# Mutating a minibinder against an Actinomycetes cupin

The starting design was a 72-residue minibinder that laid its second and third helices across strands and loops of a cupin from Actinomycetes.

Starting design: MIRYSEEKERRLRRLYRRLARRFGVSARDLANYAENVRDAVGRGMDRQDVRFHARVLGAEVEVLRRIWRAMR

Target: MPSVESALLKALDEARVSAKGRSAAILVHDGPLRQTVIGLRSGQVLAEHNSPPAASLYVLRGRVRVTGQDQSDVSAGEIVALTHVRHGVEALEDSVFLLTTVTSQAGDSHGGGPQERPHE

Modelled complex:
């Protein structure tokens, strides 16, 4: 079983030595569900053009700023849902967060479009 | 967003179809990968970045590497 604590420490160390100040390691890969530990050194930015269909960001260490349509500062122990619009993540200090994403797989059946509400 | 010539855009669309068949990746995921790589190339994405972006997107590294090569 992967340990979140050991993944946190490893991601932090790797981000600190990386030339681009960042790291990523997969902890959970279960079909379309992914949970990835991401390390960012203070001041580094994870820029995304498109989000996966569903995602959340849980800060394990440090503090990050999630930008885009709105702006939120997220501290260790806090979690936010990421919308499907463009987001950036800026590390306000050396940080590690758990990114949970749901992607389409071969077959493209995990969630579908807006008509997931069968009774409306 | 970076726009390429019509010829290159056509080559990219053919590449996406091949990748979808070979790796079993949905058109929706491929469009997402392609848009993220296109944007990242505009910001200076290099070969060392491919694994990082694949892990963030939940993509196979080889799929993202092929897209990156076609766009770089």
């Amino acid at each position: 079983m992967p340990s979140v604590e050991s993944a946190l420490l490893k991601a932090l160390d790797e981000a600190r030595v990386s030339a681009k100040g960042r790291s990523a390691a997969i902890l959970v890969h279960d079909g379309p569900l992914r949970q990835t530990v991401i390390g960012l050194r203070s001041g580094q930015v994870l820029a995304e053009h498109n989000s996966p269909p569903a995602a959340s960001l849980y800060v394990l260490r440090g503090r990050v700023r999630v930008t885009g349509q709105d702006q939120s500062d997220v501290s260790a122990g806090e979690i936010v849902a990421l919308t499907h619009v463009r987001h950036g993540v800026e590390a306000l200090e050396d940080s590690v967060f758990l990114l949970t994403t749901v992607t389409s797989q071969a077959g493209d059946s995990h969630g579908g479009g807006p008509q997931e509400r069968p009774h409306e | 967003m970076i726009r390429y010539s019509e010829e290159k855009e056509r080559r990219l669309r053919r590449l996406y179809r091949r990748l979808a068949r070979r790796f079993g990746v949905s058109a929706r995921d491929l469009a997402n990968y392609a848009e993220n790589v296109r944007d990242a190339v505009g910001r200076g994405m290099d070969r060392q970045d491919v694994r990082f972006h694949a892990r963030v997107l939940g993509a196979e590294v080889e799929v993202l590497r092929r897209i990156w090569r076609a766009m770089r």

In binder helix 2, D29, E35 and N36 formed hydrogen bonds to the target's S104, N50 and H49, respectively. In helix 3, F52 rested on the target's R22, S23, A24 and L46, while the nearby binder residues D46 and D49 paired with target K20. All structures and effects described here were computed rather than measured, with each outcome drawn from a comparison of predicted interfaces.

Every mutation was made in the binder. Each mutant was compared with the reference, meaning the best design up to that point, initially the starting design.

## 1. N36→D

The binder's N36 made a hydrogen bond to the backbone of target H49. With aspartate there, predicted affinity was higher, and this mutant became the reference.

The binder shifted, and D36 lay against target H49 and N50, hydrogen-bonded to the backbone and side chain of N50, and formed a salt bridge with target R86. Binder N32 also gained a backbone hydrogen bond with target N50, and binder F52 reached target I38. Aspartate is about the size of asparagine, so the gain probably came from placing a negative charge among hydrogen-bond donors and beside an arginine.

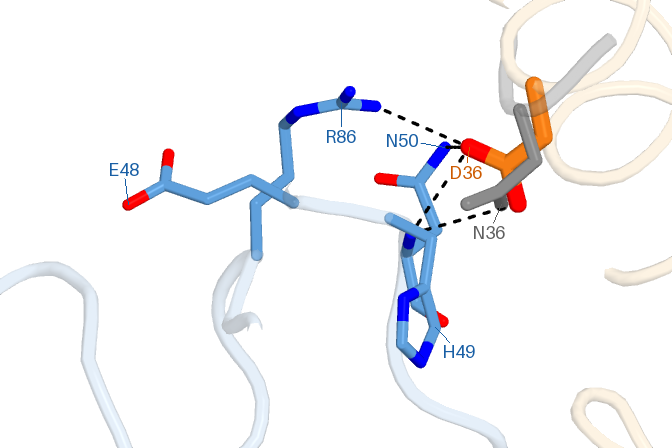
N36→D, with the old side chain in gray, the new one in orange, and target residues E48, H49, N50 and R86 in blue. In every panel, a dashed line is a polar contact in that particular model; the text goes by what most predictions agree on, which may be fewer bonds.

## 2. D36→Q

In the new reference, D36 engaged the target's H49, N50 and R86. The modelled interface deteriorated with glutamine, so D36 was kept.

Q36 touched only target H49. The binder moved, losing the contacts that its N32 and F52 had just gained, along with a salt bridge from its E35 to target R86. Both neutral amides did worse than aspartate, which suggested a preference for a short, charged side chain.

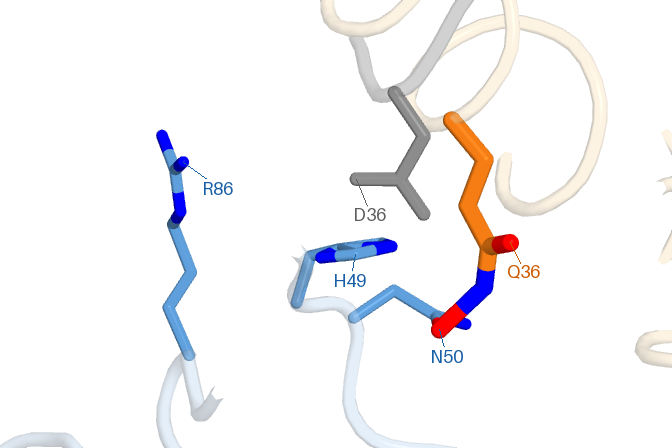
D36→Q beside target residues H49, N50 and R86.

## 3. N32→S

Binder N32 leaned on target N50 and shared a backbone hydrogen bond with it. Serine left predicted affinity about the same, and the reference stood.

S32 kept the backbone bond and made a further hydrogen bond to N50. Elsewhere, binder E35 lost its bridge to target R86, and binder R43 lost touch with target A47. These gains and losses may have cancelled.

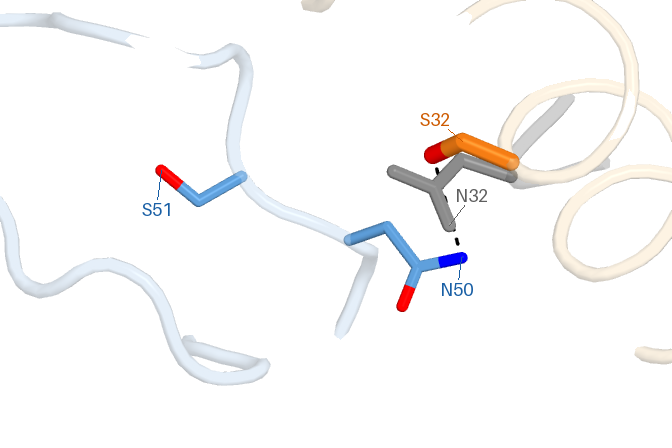
N32→S with the target's N50 and S51.

## 4. A27→H

A27, in binder helix 2, had no lasting contact with the target. The modelled interface was essentially unchanged by histidine, which was not carried forward. H27 found no regular partner either, so this position probably contributed little to the interface.

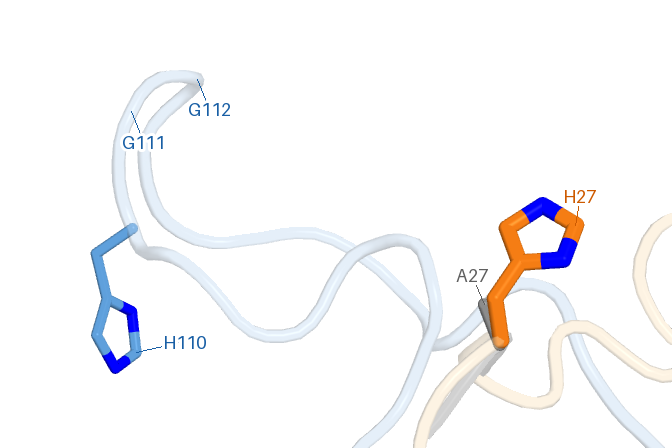
A27→H, shown with target residues H110, G111 and G112.

## 5. D39→L

The reference had a salt bridge between binder D39 and target R86. Predicted affinity held roughly level with leucine, and D39 stayed.

L39 only grazed R86, and binder R43 came away from target A47. The bridge seemed dispensable, perhaps because the binder's E35 and D36 already paired with the same arginine.

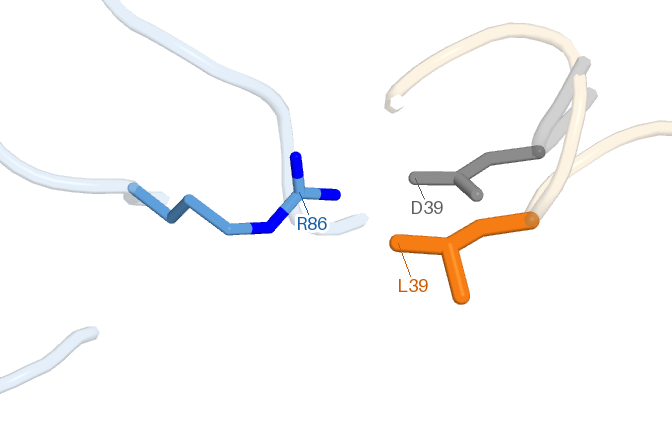
D39→L next to target R86.

## 6. D39→Y

The same aspartate, bridged to target R86, was next replaced by tyrosine. Predicted affinity was much lower, and the mutant was dropped.

The binder could not be placed reliably, leaving no contacts to interpret. Since leucine had been tolerated, loss of charge alone was an unlikely cause; the large, rigid ring may not have fitted.

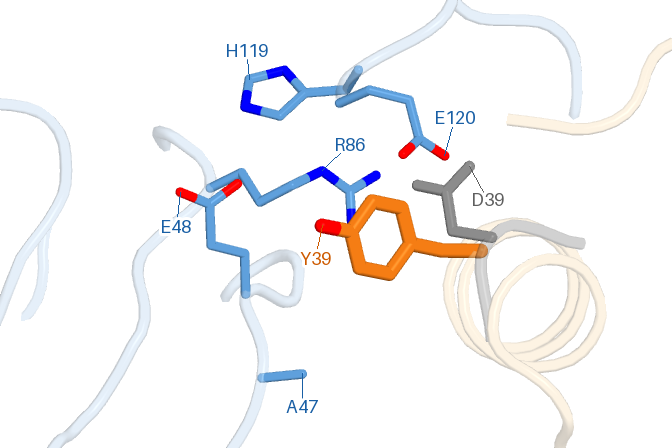
D39→Y with target residues including A47, E48 and R86.

## 7. F52→Y

Binder F52 sat against the target's R22, S23, A24, I38 and L46. The modelled interface deteriorated sharply with tyrosine, so phenylalanine was retained.

In a shifted pose, Y52 kept these neighbours except I38. Tyrosine adds only a hydroxyl, and that polar group was probably hard to accommodate near the hydrophobic side chains of target I38 and L46.

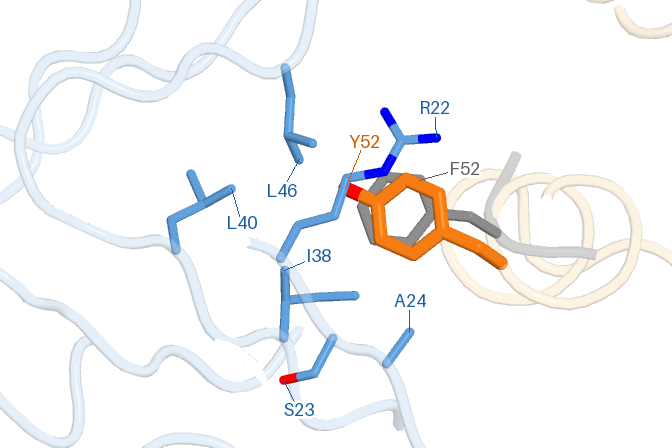
F52→Y among target residues R22, S23, A24, I38, L40 and L46.

## 8. F52→L

Leucine then replaced the F52 ring that covered the target patch around A24, I38 and L46. This mutant had far lower predicted affinity and was set aside.

No trustworthy arrangement of the complex emerged. Taken with the tyrosine result, this suggested that the patch needed the size and flat shape of phenylalanine as well as its nonpolar character.

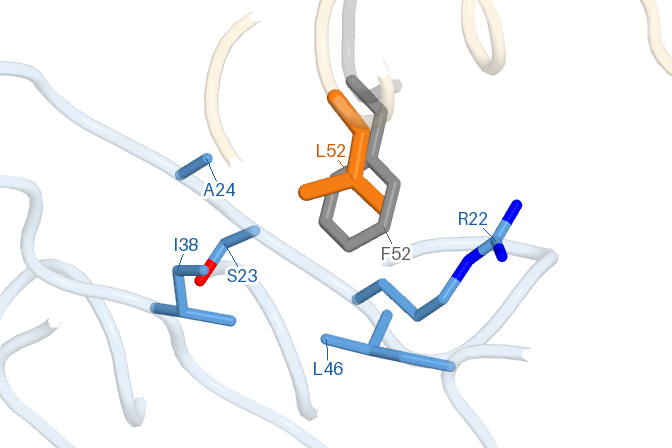
F52→L with the target's R22, S23, A24, I38 and L46.

## 9. D29→E

Binder D29 touched target S104 and hydrogen-bonded to its backbone and side chain. Glutamate improved the modelled interface, and the reference now carried N36→D/D29→E.

E29 preserved those bonds and also reached target P53 and T103. As the pose adjusted, binder S26 gained a backbone hydrogen bond with target S104 and binder H53 met target H49, although binder R43 left target A47. The extra methylene probably let the side chain lie along the target while still presenting its carboxylate to S104.

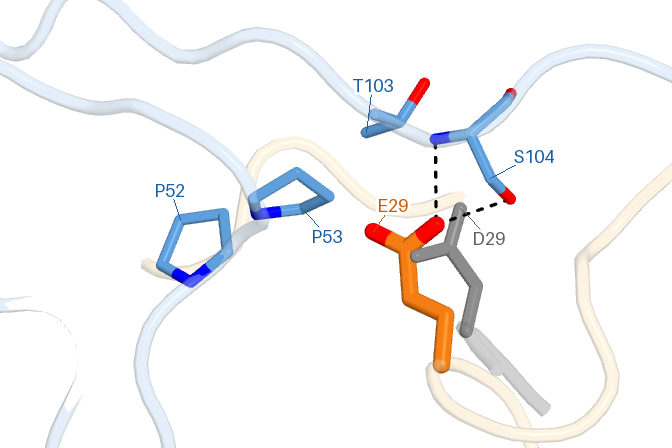
D29→E beside target residues P52, P53, T103 and S104.

## 10. G58→R

G58, in the loop after binder helix 3, only brushed the target's R34, T101 and T103. With arginine, predicted affinity was far lower, and glycine remained.

The prediction settled on no dependable pose, so the cause was uncertain. A long, positive side chain may have been crowded or repelled near target R34, or the loop may have needed glycine's backbone freedom.

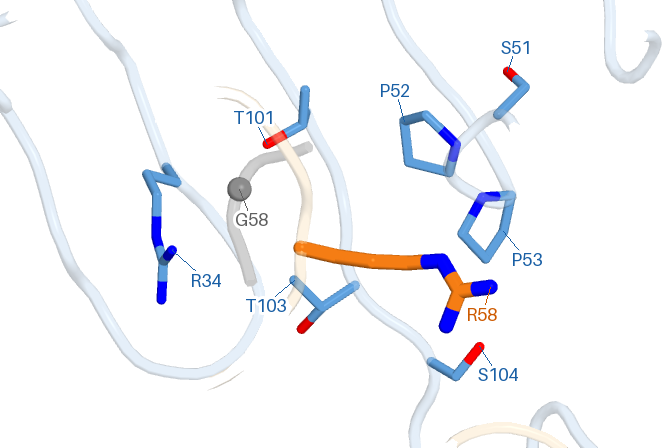
G58→R with target residues including R34, P53, T101 and T103.

## 11. D49→E

Binder D49 formed salt bridges with the target's K20 and R22. Lengthening it to glutamate lowered predicted affinity, leaving the reference as it was.

E49 paired only with K20. Binder D46 also lost its bridge to that lysine, and binder F52 lost target I38. Because the charge was unchanged, the added length probably upset the geometry of this charged cluster.

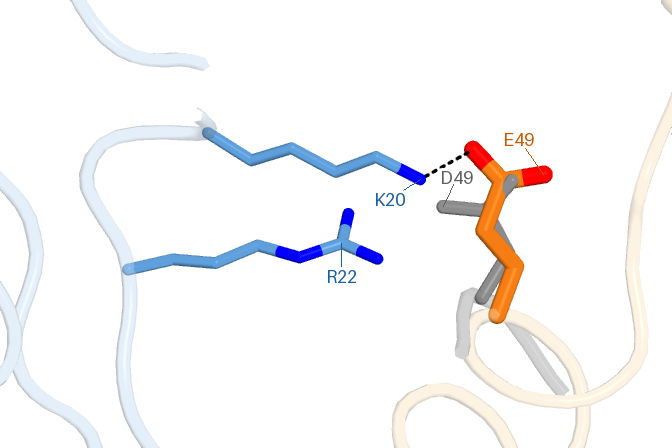
D49→E alongside target K20 and R22.

## 12. H53→W

H53, in binder helix 3, rested against target H49. Tryptophan gave higher predicted affinity, making N36→D/D29→E/H53→W the reference.

W53 kept the contact with target H49 and extended to target L46, while binder R43 returned to target A47. The broader ring likely buried more nonpolar surface, enlarging the patch already covered by binder F52.

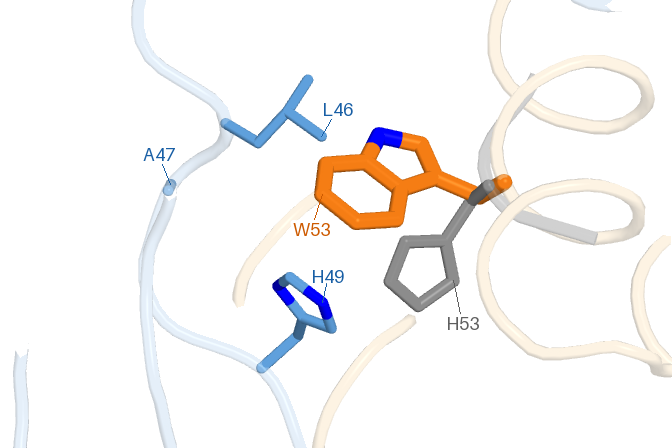
H53→W with target residues L46, A47 and H49.

## 13. R43→L

Binder R43 lay against target A47. The modelled interface deteriorated when leucine took its place, and arginine was kept.

L43 made no consistent contact with the target and was perhaps too short to reach. The A47 contact had disappeared in earlier mutants without a net penalty, however, so its loss may not be the whole explanation.

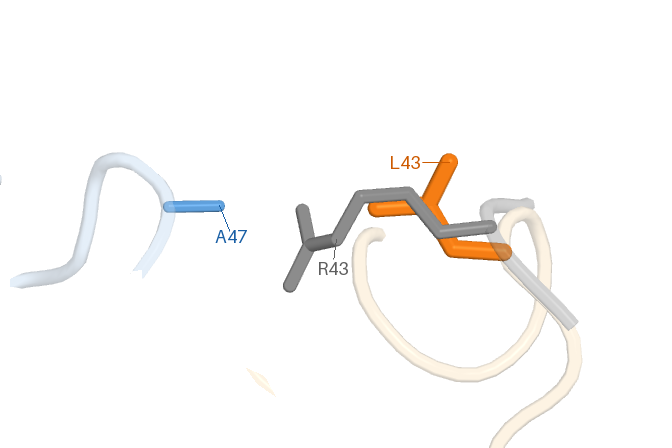
R43→L near target A47.

## 14. E29→N

Binder E29 contacted the target's P53 and T103 and hydrogen-bonded to target S104. Predicted affinity was lower for the asparagine mutant, which was discarded.

N29 touched only P53. Shorter and uncharged, it apparently could not sustain the bonds to S104 that both acidic residues had made.

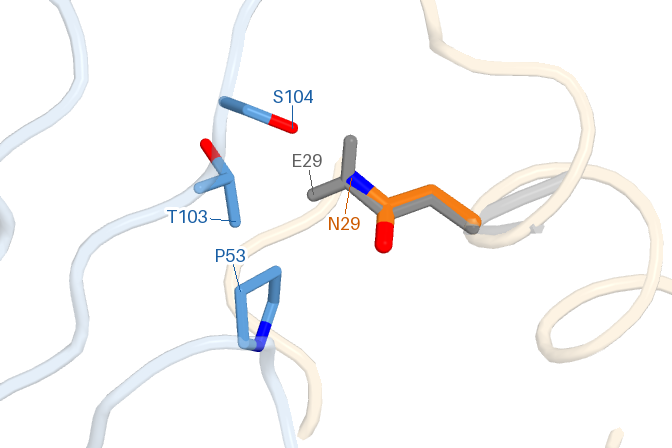
E29→N with the target's P53, T103 and S104.

## 15. L30→M

L30, in binder helix 2, made no persistent target contact. Methionine made no appreciable difference to predicted affinity and was not adopted. M30 likewise stayed clear of the target, so this exchange of similar hydrophobic residues probably left the binding surface undisturbed.

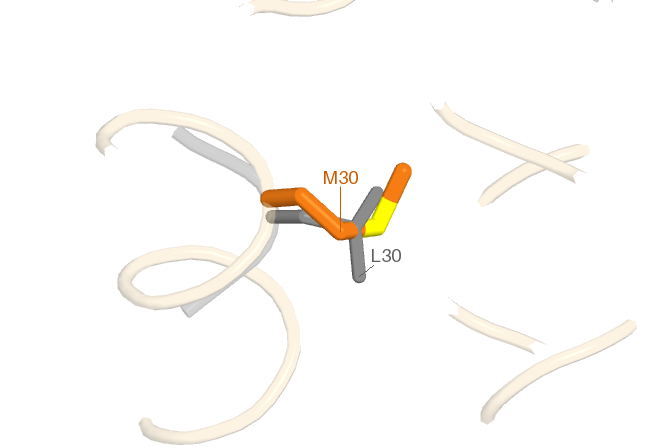
L30→M, with no target residue near enough to be drawn.

## 16. E29→D

This mutation returned binder E29, which spanned target P53, T103 and S104, to the original aspartate. The modelled interface deteriorated, and E29 stayed.

D29 still bonded to S104 but no longer reached P53 or T103. This supported the inference that glutamate's length mattered, now with binder W53 also present.

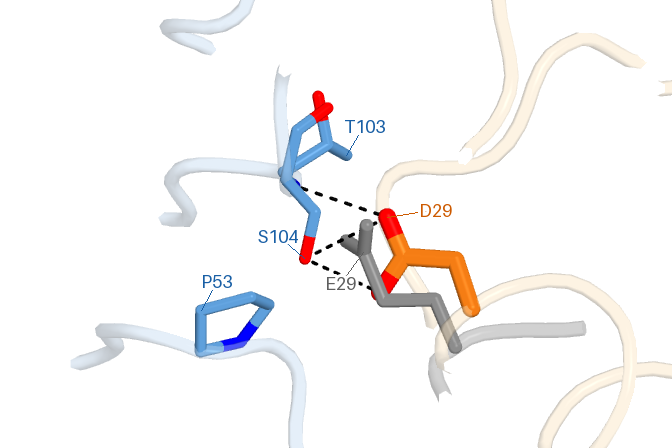
E29→D beside target residues P53, T103 and S104.

## The final design and what the target wants

The best design was N36→D/D29→E/H53→W. Its predicted affinity was far higher than that of the starting design, and its interface was modelled with confidence.

Final design: MIRYSEEKERRLRRLYRRLARRFGVSARELANYAEDVRDAVGRGMDRQDVRFWARVLGAEVEVLRRIWRAMR

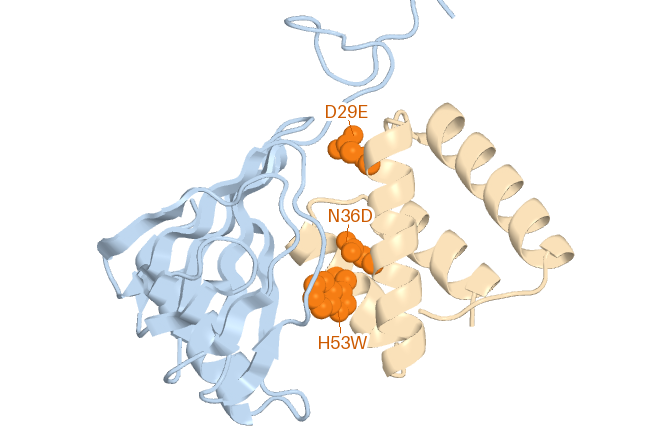
The whole final complex, with the target in pale blue, the binder in pale orange, and side chains that differ from the start as orange spheres.

Along binder helix 2, the predictions favored acidic side chains matched to their sites: glutamate at 29 to span target P53, T103 and S104, and aspartate at 36 to engage target H49, N50 and R86. Arginine was preferred to leucine at 43. Along helix 3, they favored the shorter acid, aspartate, at 49 for target K20 and R22, phenylalanine at 52 for the patch around target A24, I38 and L46, and tryptophan at 53 over target L46 and H49.

Binder positions 27, 30 and 32 tolerated the substitutions tried without benefit, as did position 39 with leucine. The predictions argued against neutral amides at 29 or 36 and a longer acid at 49, and most strongly against tyrosine at 39, tyrosine or leucine at 52, and arginine in place of G58.